Nanobody variants against an ABM domain-containing protein

Target, an ABM domain-containing protein: MTVPVVAIFVSKPGKEETLEQLFRGVIEKTHAEEGCIIYQLNRDSENPRRFVWTEEWESRDLLQKHLQSAHIIHLFSELPKYIETSDVMVLDKLAGGQAK

Starting nanobody, numbered sequentially along the chain: EVQLLESGGGEVQPGGSLRLSCAASGFTFSKHLMSWYRQAPGKQREWVSTITSGGGTLYAESVKGRFTISRDNAKNTLYLQMSSLRAEDTAVYYCATYPGIDEIRLSAPFYYWGQGTLVTVKP

Modelled complex:
């Protein structure tokens, strides 16, 4: 069963643009990873400092490999400079999915 | 419940060596990557090195060739062997990790930090 993830990062005030560019910098490499199904960067339309990743991975093992990849290690080495808060949720699917 | 406790800091002459340790508890240490960060007075916290659960290592350019990260999974301990120390290495050194998907509540703080250990390289 595939693994959905929601990851929420709130930037420090004034760091929104830099944080967005850092996040954009990992998308292409992440899409090329084995097991990446969805890797989408979103921003809260009412809070320009709140970024939300919506992701889907083929397995927990492949998600774990992603979290230890060089491009994610580099991103996470920079994040403390730019984020105020974070919340990462690895989810279990209950119901729904893609519309026809 | 995650605890990270650094030790081994102290004063040292330029060119000297120190070994830092970080005792970890509250998670399955062998499944997590572990990192060292440092913060010099008046500067932002900066990444130093990471060791993956599989033993792969990465280093910041400023420390390559001088610092060696290692881990002992049987002792739940992370190490940083520092050599050829310079005045610019003076900082508080922090042990860190972030959640693995099986062991740590992912709605808790994303980064887990120790309290730090001070390394002072005399001018």
């Amino acid at each position: 069963m595939t693994v959905p993830v929601v990851a929420i990062f709130v930037s420090k005030p004034g760091k929104e643009e830099t944080l967005e560019q850092l996040f954009r910098g990992v998308i292409e490499k992440t899409h090329a990873e084995e097991g990446c199904i969805i890797y989408q960067l979103n921003r809260d339309s009412e809070n320009p400092r709140r970024f939300v990743w919506t992701e889907e991975w083929e397995s927990r093992d492949l998600l774990q490999k992603h979290l230890q990849s060089a491009h994610i290690i580099h991103l996470f080495s920079e994040l403390p400079k730019y984020i105020e808060t974070s919340d990462v949720m690895v989810l279990d699917k209950l119901a729904g999915g893609q519309a026809k | 419940e995650v605890q990270l406790l650094e030790s081994g800091g102290g004063e040292v002459q330029p060119g000297g060596s120190l070994r830092l340790s970080c005792a970890a508890s509250g998670f399955t240490f062998s499944k997590h990557l572990m990192s060292w960060y440092r913060q010099a007075p008046g500067k932002q916290r900066e990444w130093v090195s990471t060791i993956t659960s599989g033993g792969g290592t990465l280093y910041a350019e400023s420390v390559k060739g001088r610092f060696t990260i290692s881990r002992d999974n049987a002792k739940n301990t992370l190490y940083l062997q520092m050599s050829s120390l310079r005045a610019e290495d003076t900082a508080v050194y922090y042990c860190a990790t972030y959640p693995g998907i099986d062991e740590i509540r992912l709605s808790a703080p994303f980064y887990y930090w120790g309290q730090g250990t001070l390394v002072t390289v005399k001018p």

All structures and binding outcomes here were computed, and none was tested by experiment.

Ile101 to Val on the binder: predicted binding up against the starting design. In CDR3, Ile101 had lain against target Arg60, Leu63 and Val90, with a backbone hydrogen bond to Arg60. Valine kept that bond and the Leu63 contact, gave up the other packing, and met target Gln64 through both packing and a backbone hydrogen bond. The shorter side chain may have let the loop settle closer to this helix. The variant became the incumbent, the design on which further substitutions were made.

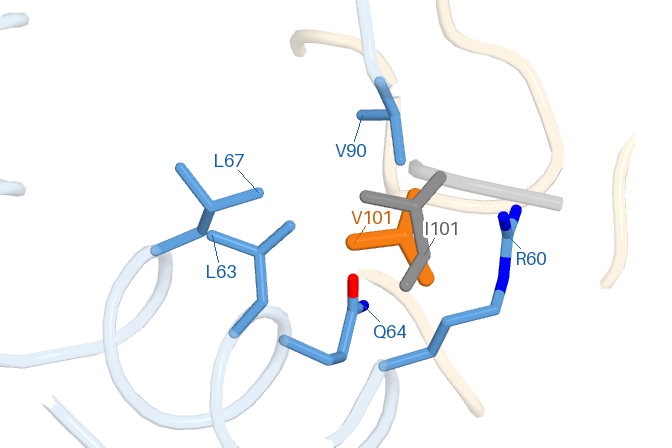
Binder Ile101 to Val near target Arg60, Leu63, Gln64 and Val90, with the old side chain gray, the new one orange and target residues blue. Throughout, dashed lines are the polar contacts of just the one model drawn; only those that persist from model to model count as bonds in the text.

Tyr98 to Leu with Leu106 to Ser, both in CDR3, made for a better predicted binder. Leu98 stayed against target Phe76 but lacked the tyrosine's hydrogen bond to the backbone of target Leu67. Leu106 had held no stable contact in the incumbent, whereas serine hydrogen-bonded to target Asp87 and touched Met89. Binder Val101 lost its backbone bond to target Arg60. A small hydroxyl side chain plausibly suited the acidic Asp87, though neither substitution could be credited alone. Both were carried forward.

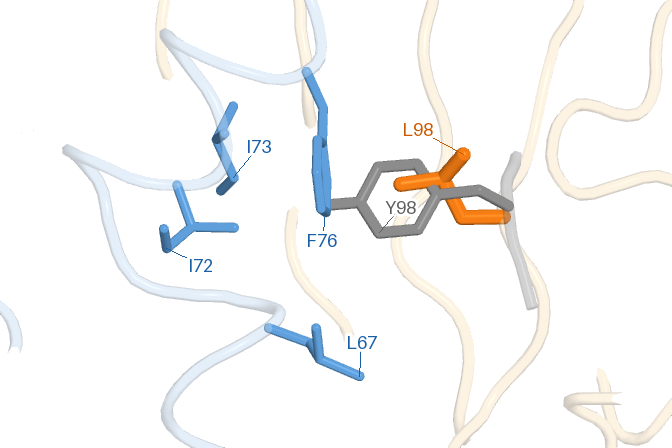
Binder Tyr98 to Leu near target Leu67, Ile72, Ile73 and Phe76.

Relative to the incumbent, Tyr111 to Val was predicted to bind far worse. This CDR3 tyrosine had hydrogen-bonded to the backbone of target Phe76 and rested on Pro80. Valine, short and without a hydroxyl, made no lasting contact. Binder Tyr37 also left target Ser77, and Ser106 lost its bond to target Asp87, although Val101 regained its bond to Arg60. The incumbent stayed.

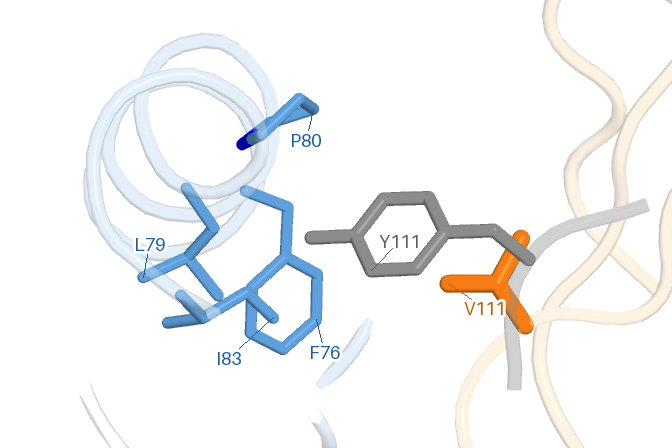
Binder Tyr111 to Val near target Phe76, Leu79, Pro80 and Ile83.

Modeling suggested that, upon changing Tyr111 to Asp, the binder lost much of its affinity. Aspartate only grazed target Ser86, leaving Phe76 and Pro80. Binder Ser106 came away from target Asp87 and Met89, and binder Leu58 from Ala70, while the Val101 bond to target Arg60 returned. A short, charged group was probably a poor match for this largely nonpolar patch. Tyrosine was retained.

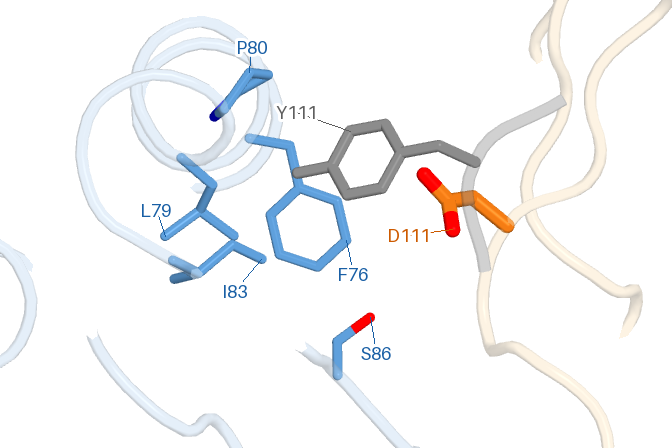
Binder Tyr111 to Asp near target Phe76, Pro80 and Ser86.

The Thr50 to Tyr variant was expected to bind far less tightly than the incumbent. Thr50, in CDR2, had sat against target Ile73. With tyrosine the complex could not be modeled reliably, so there were no new contacts to read. The ring may have been too large for the space, but that remained a guess. The variant was dropped.

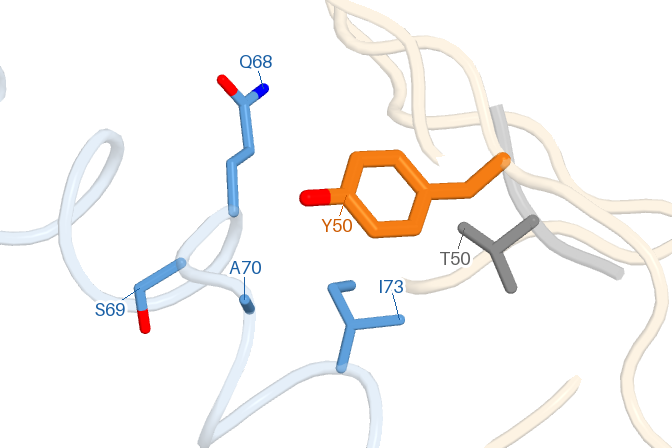
Binder Thr50 to Tyr near target Gln68, Ser69, Ala70 and Ile73.

Ile104 to Leu with Tyr111 to Asp in the binder's CDR3: computed binding sharply down against the incumbent. Ile104 had covered target strand residues Val88 and Val90, while Tyr111 held Phe76 and Pro80. No trustworthy binding arrangement emerged. Since Asp111 had already been very costly alone, the result said little about leucine at 104. Neither was kept.

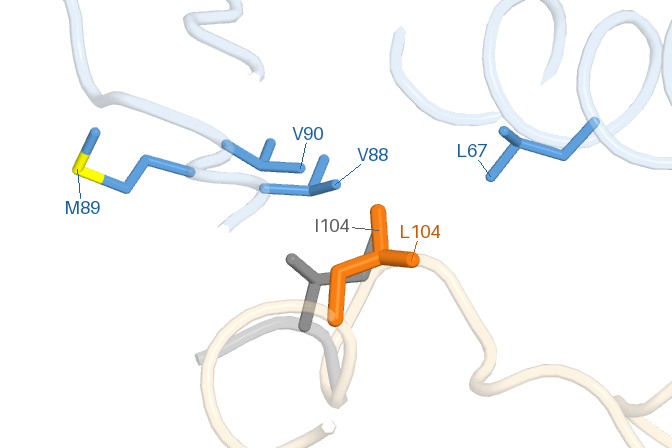
Binder Ile104 to Leu near target Leu67, Val88, Met89 and Val90.

Against the target, Tyr111 to Arg made for a much worse binder in the model. Arginine brushed target Phe76 without reproducing the backbone hydrogen bond or the Pro80 packing. Binder Tyr37 lost its contact with target Ser77, and Ser106 its bond to Asp87. Length and hydrogen-bond donors apparently could not replace a rigid ring with a hydroxyl at its tip. The incumbent stood.

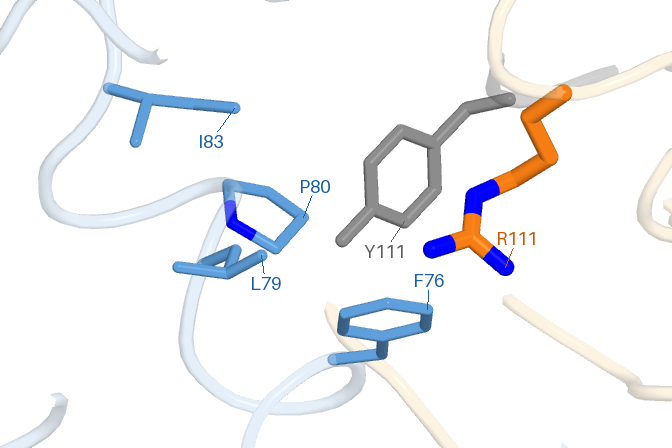
Binder Tyr111 to Arg near target Phe76, Leu79, Pro80 and Ile83.

Compared with the incumbent, Val101 to Ile, which restored the starting residue, was predicted to bind far worse. Valine had been touching target Arg60, Leu63 and Gln64. Isoleucine kept Arg60 and Leu63 but lost both the packing and the backbone hydrogen bond at Gln64. Binder Phe110 gained target Leu79, and Ser106 slipped off Met89. As in the first variant, the smaller residue went with engagement of Gln64, suggesting little room for an extra carbon. Valine stayed.

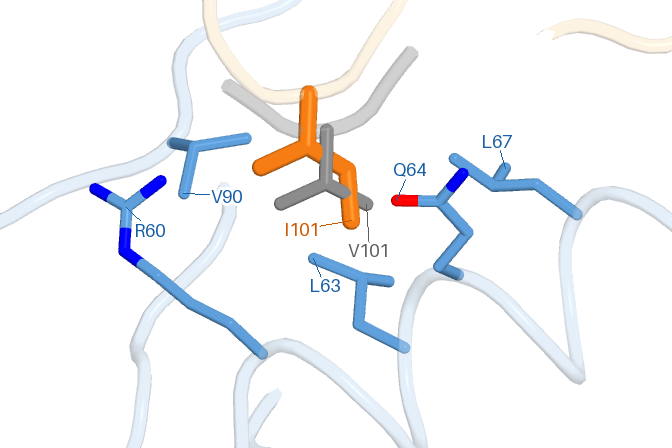
Binder Val101 to Ile near target Arg60, Leu63 and Gln64.

Modeling suggested that, with Lys31 to Tyr in CDR1 and Phe110 to Gly in CDR3, the binder lost a great deal of affinity. The Lys31 backbone had hydrogen-bonded to target Gln64 and Gln68, and Phe110 had lain against Phe76 and Val88. Neither replacement held a contact. The binder shifted, taking its Leu33 and Thr52 off target Gln68 and its Tyr37 off Ser77. Removing the ring may have left a hydrophobic gap, but the two effects could not be separated. Both were discarded.

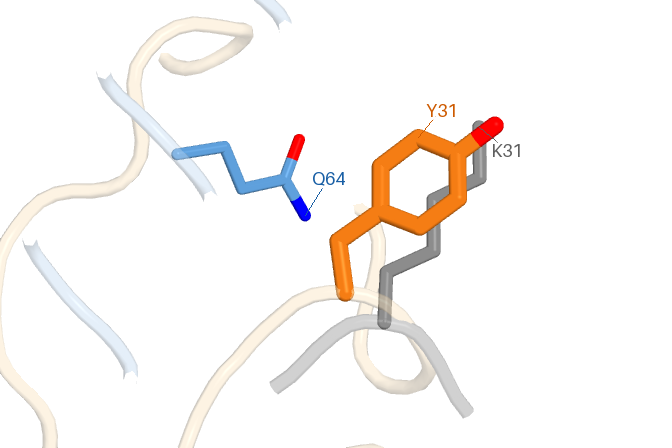
Binder Lys31 to Tyr near target Gln64.

The variant combining Ser106 to Phe and Tyr111 to Ile was expected to bind much less tightly than the incumbent. Position 106 traded target Asp87 and Met89 for packing and a backbone-to-backbone hydrogen bond with Val88. Ile111 still reached target Pro80 but made no bond to Phe76. Binder Ile104 lost target Val88 and Val90, while Phe110 gained Phe9 and Leu79 and Val101 recovered its Arg60 bond. The new contacts apparently did not offset the losses, and the pair was set aside.

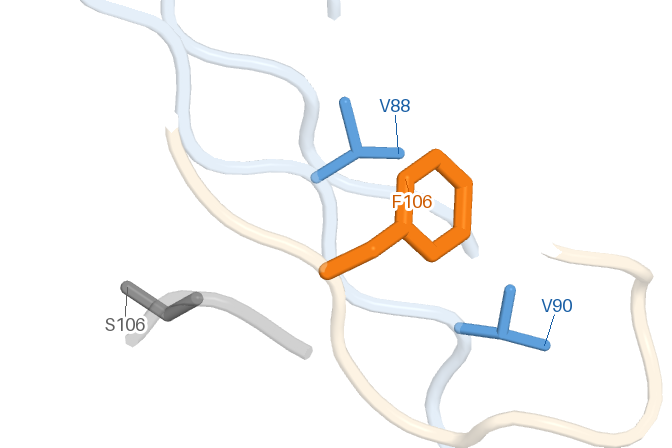
Binder Ser106 to Phe near target Val88 and Val90, with the old binder superimposed on the new pose.

Ser107 to Gly on the binder: predicted binding up against the incumbent. This CDR3 serine had made no persistent contact, whereas the glycine backbone hydrogen-bonded to target Asp87. Glycine tolerates backbone angles that other residues resist, which may have let the loop turn toward the aspartate already engaged by binder Ser106. This variant became the incumbent.

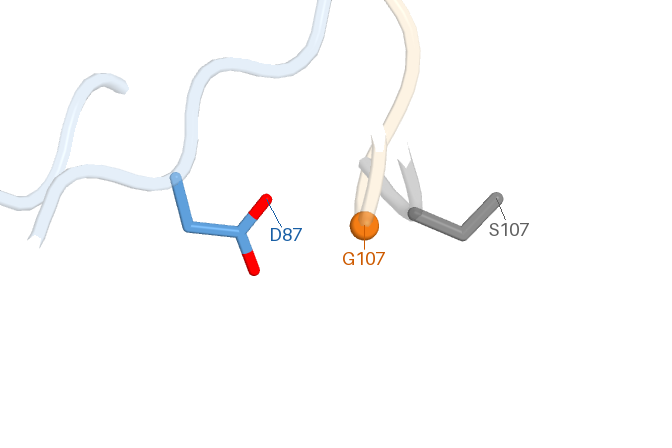
Binder Ser107 to Gly near target Asp87.

Leu33 to Gln in CDR1 with Arg105 to Tyr in CDR3 made for a worse predicted binder. Leu33 had touched target Gln68 and Ile73. Glutamine kept Gln68 and added a hydrogen bond to the Leu67 backbone, but lost Ile73. Position 105 only skimmed target Asp87 and Val88 with either residue. Binder Phe110 gained target Phe9 and Leu79, and Trp113 left Pro80. Lost nonpolar packing was a plausible cost, though neither substitution was isolated. The incumbent was kept.

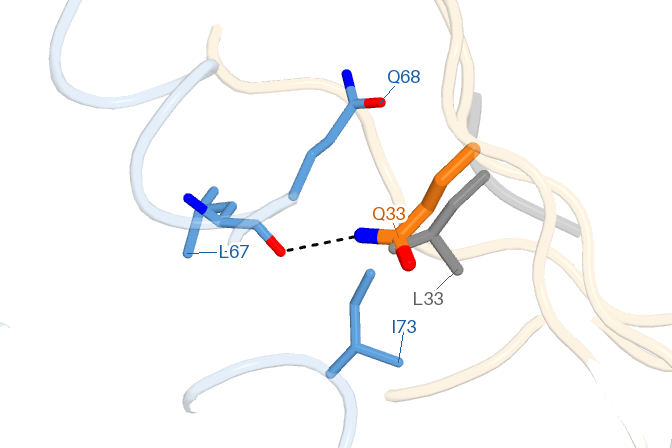
Binder Leu33 to Gln near target Leu67, Gln68 and Ile73.

Relative to the incumbent, Tyr111 to Ile alone was computed to bind far worse. Isoleucine leaned on target Phe76 and Ser77, without the tyrosine's hydrogen bond or its Pro80 contact. Over in CDR2, binder Thr52 and Ser53 lost their packing and hydrogen bonds to target Gln68, suggesting that position 111 helped seat the binder as a whole. The substitution was not kept.

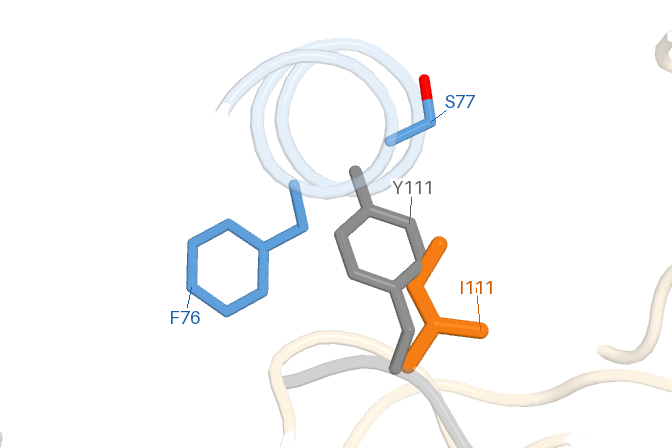
Binder Tyr111 to Ile near target Phe76 and Ser77, with the old binder superimposed on the new pose.

Modeling suggested that, upon changing Val101 to Trp, affinity fell steeply. Tryptophan touched target Arg60 and Gln64 but lost Leu63 and the backbone bond to Gln64. The neighboring salt bridge from binder Asp102 to target Arg60 also broke, although binder Leu58 gained target Ile73 and Phe110 gained Phe9. As with isoleucine, extra bulk seemed to keep the loop from fitting against the helix. Valine remained.

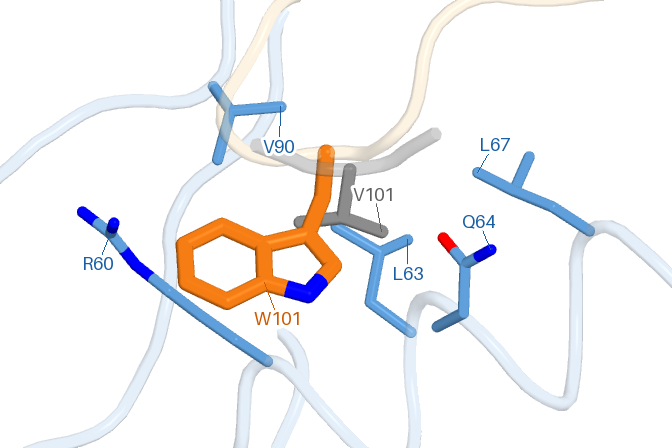
Binder Val101 to Trp near target Arg60, Leu63 and Gln64.

The Phe110 to Asp variant was expected to bind far less tightly than the incumbent. The ring had bridged target Phe76 on a helix and Val88 on a strand, and aspartate found no stable partner. Binder Ser106 also lost target Met89, and Trp113 lost Pro80. This hydrophobic surface probably needed a large nonpolar group and offered nothing to a carboxylate. The variant was dropped.

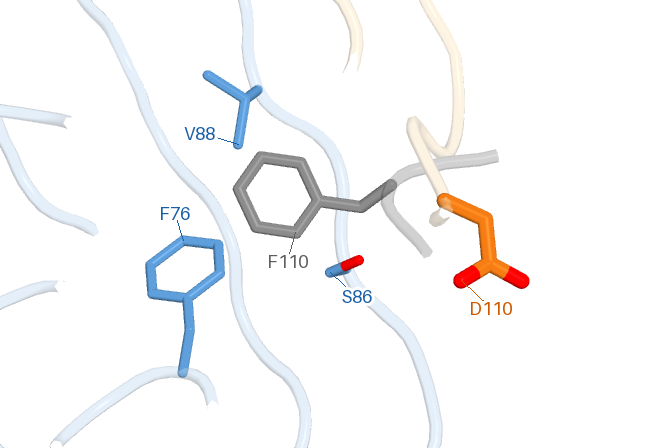
Binder Phe110 to Asp near target Phe76, Ser86 and Val88.

Asp102 to Asn with Ile104 to Thr in the binder's CDR3: modeled binding far down against the incumbent. The salt bridge to target Arg60 became a hydrogen bond from an uncharged amide, and the smaller, more polar threonine fell away from target Val88 and Val90. Binder Val101 stopped packing against target Gln64, and Trp113 against Pro80, while Tyr37 gained a bond to the Phe76 backbone and Leu58 reached Ile73. Either substitution could have caused the decline, and neither was carried forward.

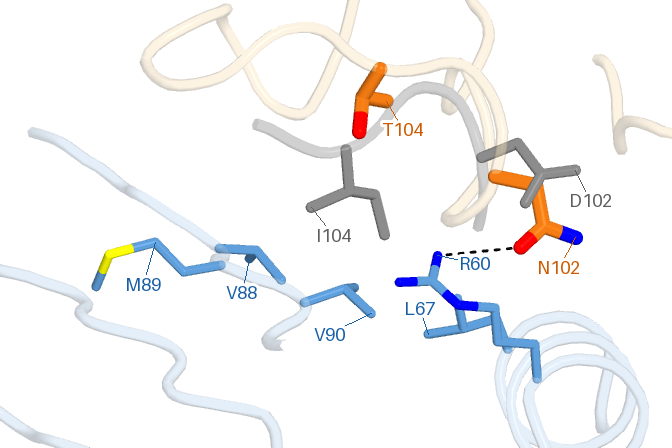
Binder Asp102 to Asn and Ile104 to Thr near target Arg60, Val88, Met89 and Val90.

Leu33 to Pro with Tyr111 to Ile made for a much worse predicted binder. Proline stayed on target Gln68 but lost Ile73, and Ile111 had only glancing contact with target Phe76 and Pro80, with no hydrogen bond. Binder Phe110 picked up target Phe9. Ile111 had been very costly by itself, so the proline's share was unclear. The incumbent stayed.

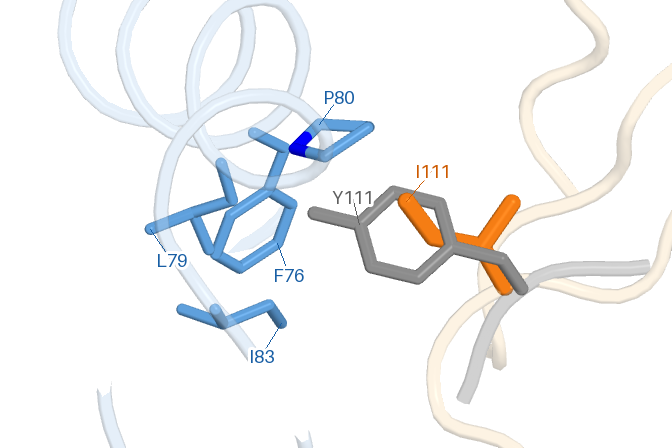
Binder Tyr111 to Ile near target Phe76, Leu79, Pro80 and Ile83.

Compared with the incumbent, Leu58 to Asp was predicted to bind far worse. This CDR2 leucine had rested on target Ala70, and aspartate held no contact. A charge may have been unwelcome beside a nonpolar helix surface, but so small a contact change did not fully explain so large a drop. Leucine was retained.

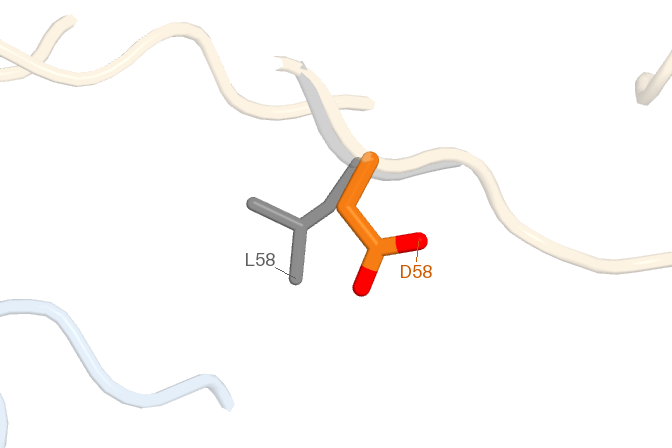
Binder Leu58 to Asp, with the old binder superimposed on the new pose and no target residue near enough to draw.

Modeling suggested that, upon changing Tyr111 to Leu, the binder lost affinity. Leucine just reached target Pro80 and could not hydrogen-bond to the Phe76 backbone. Binder Phe110 exchanged target Val88 for Leu79, and Trp113 left Pro80. The penalty was milder than for the other replacements here, for reasons the contacts did not reveal. The incumbent was unchanged.

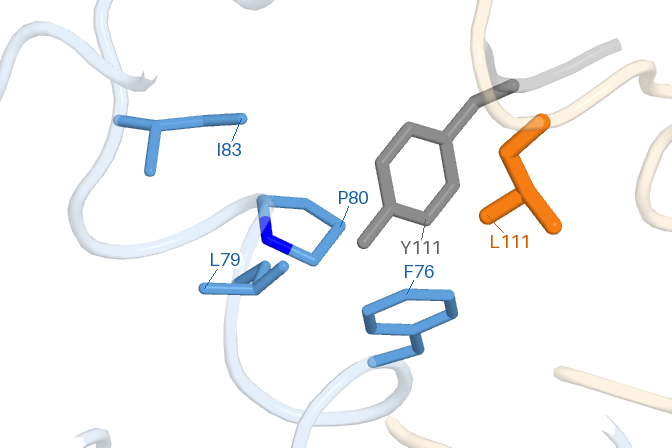
Binder Tyr111 to Leu near target Phe76, Leu79, Pro80 and Ile83.

The best design overall carried Tyr98 to Leu, Ile101 to Val, Leu106 to Ser and Ser107 to Gly, all in CDR3. Its interface was modeled with confidence, and it was predicted to bind far better than the start.

Final sequence: EVQLLESGGGEVQPGGSLRLSCAASGFTFSKHLMSWYRQAPGKQREWVSTITSGGGTLYAESVKGRFTISRDNAKNTLYLQMSSLRAEDTAVYYCATLPGVDEIRSGAPFYYWGQGTLVTVKP

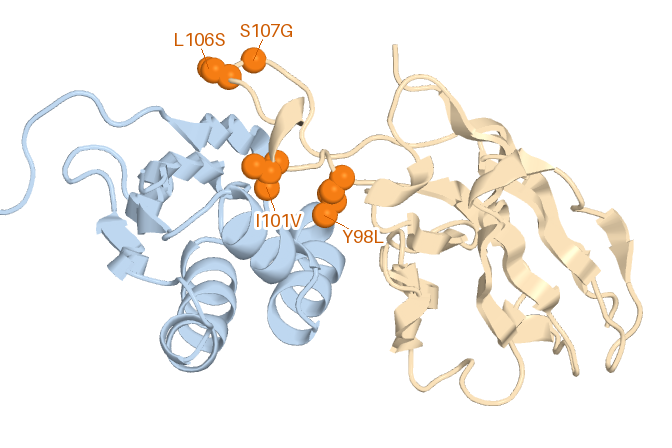
The whole final complex, with the target pale blue, the binder pale orange and side chains that differ from the start as orange spheres.

The predictions favored a binder that covered the target's hydrophobic surface around Phe76, Pro80 and Val88 with aromatic residues. Binder Tyr111 had the strongest support: Val, Ile, Leu, Asp and Arg all fell short, probably because none combined ring packing with a hydrogen bond to the Phe76 backbone. Binder Phe110 spanned target Phe76 and Val88, with Leu98 and Ile104 adding nonpolar cover and framework Tyr37, Trp47 and Trp113 lining target Ser77 and Pro80.

Elsewhere in CDR3 the predictions favored compact residues. Valine at 101 suited the helix bearing target Arg60 and Gln64, next to an acidic Asp102 paired with Arg60. Facing target Asp87, glycine was preferred at 107, beside a small polar Ser106. The evidence for binder positions 98, 102, 104 and 106 came only from paired substitutions. In CDR1 and CDR2, the favored design kept hydrogen bonds from Ser53 and the Lys31 backbone to target Gln68, with Leu33 and Thr50 on target Ile73 and Leu58 on Ala70. The predictions argued against replacing Tyr111, adding bulk at binder positions 50 or 101, removing the ring at 110, and putting a negative charge at 58 or 110.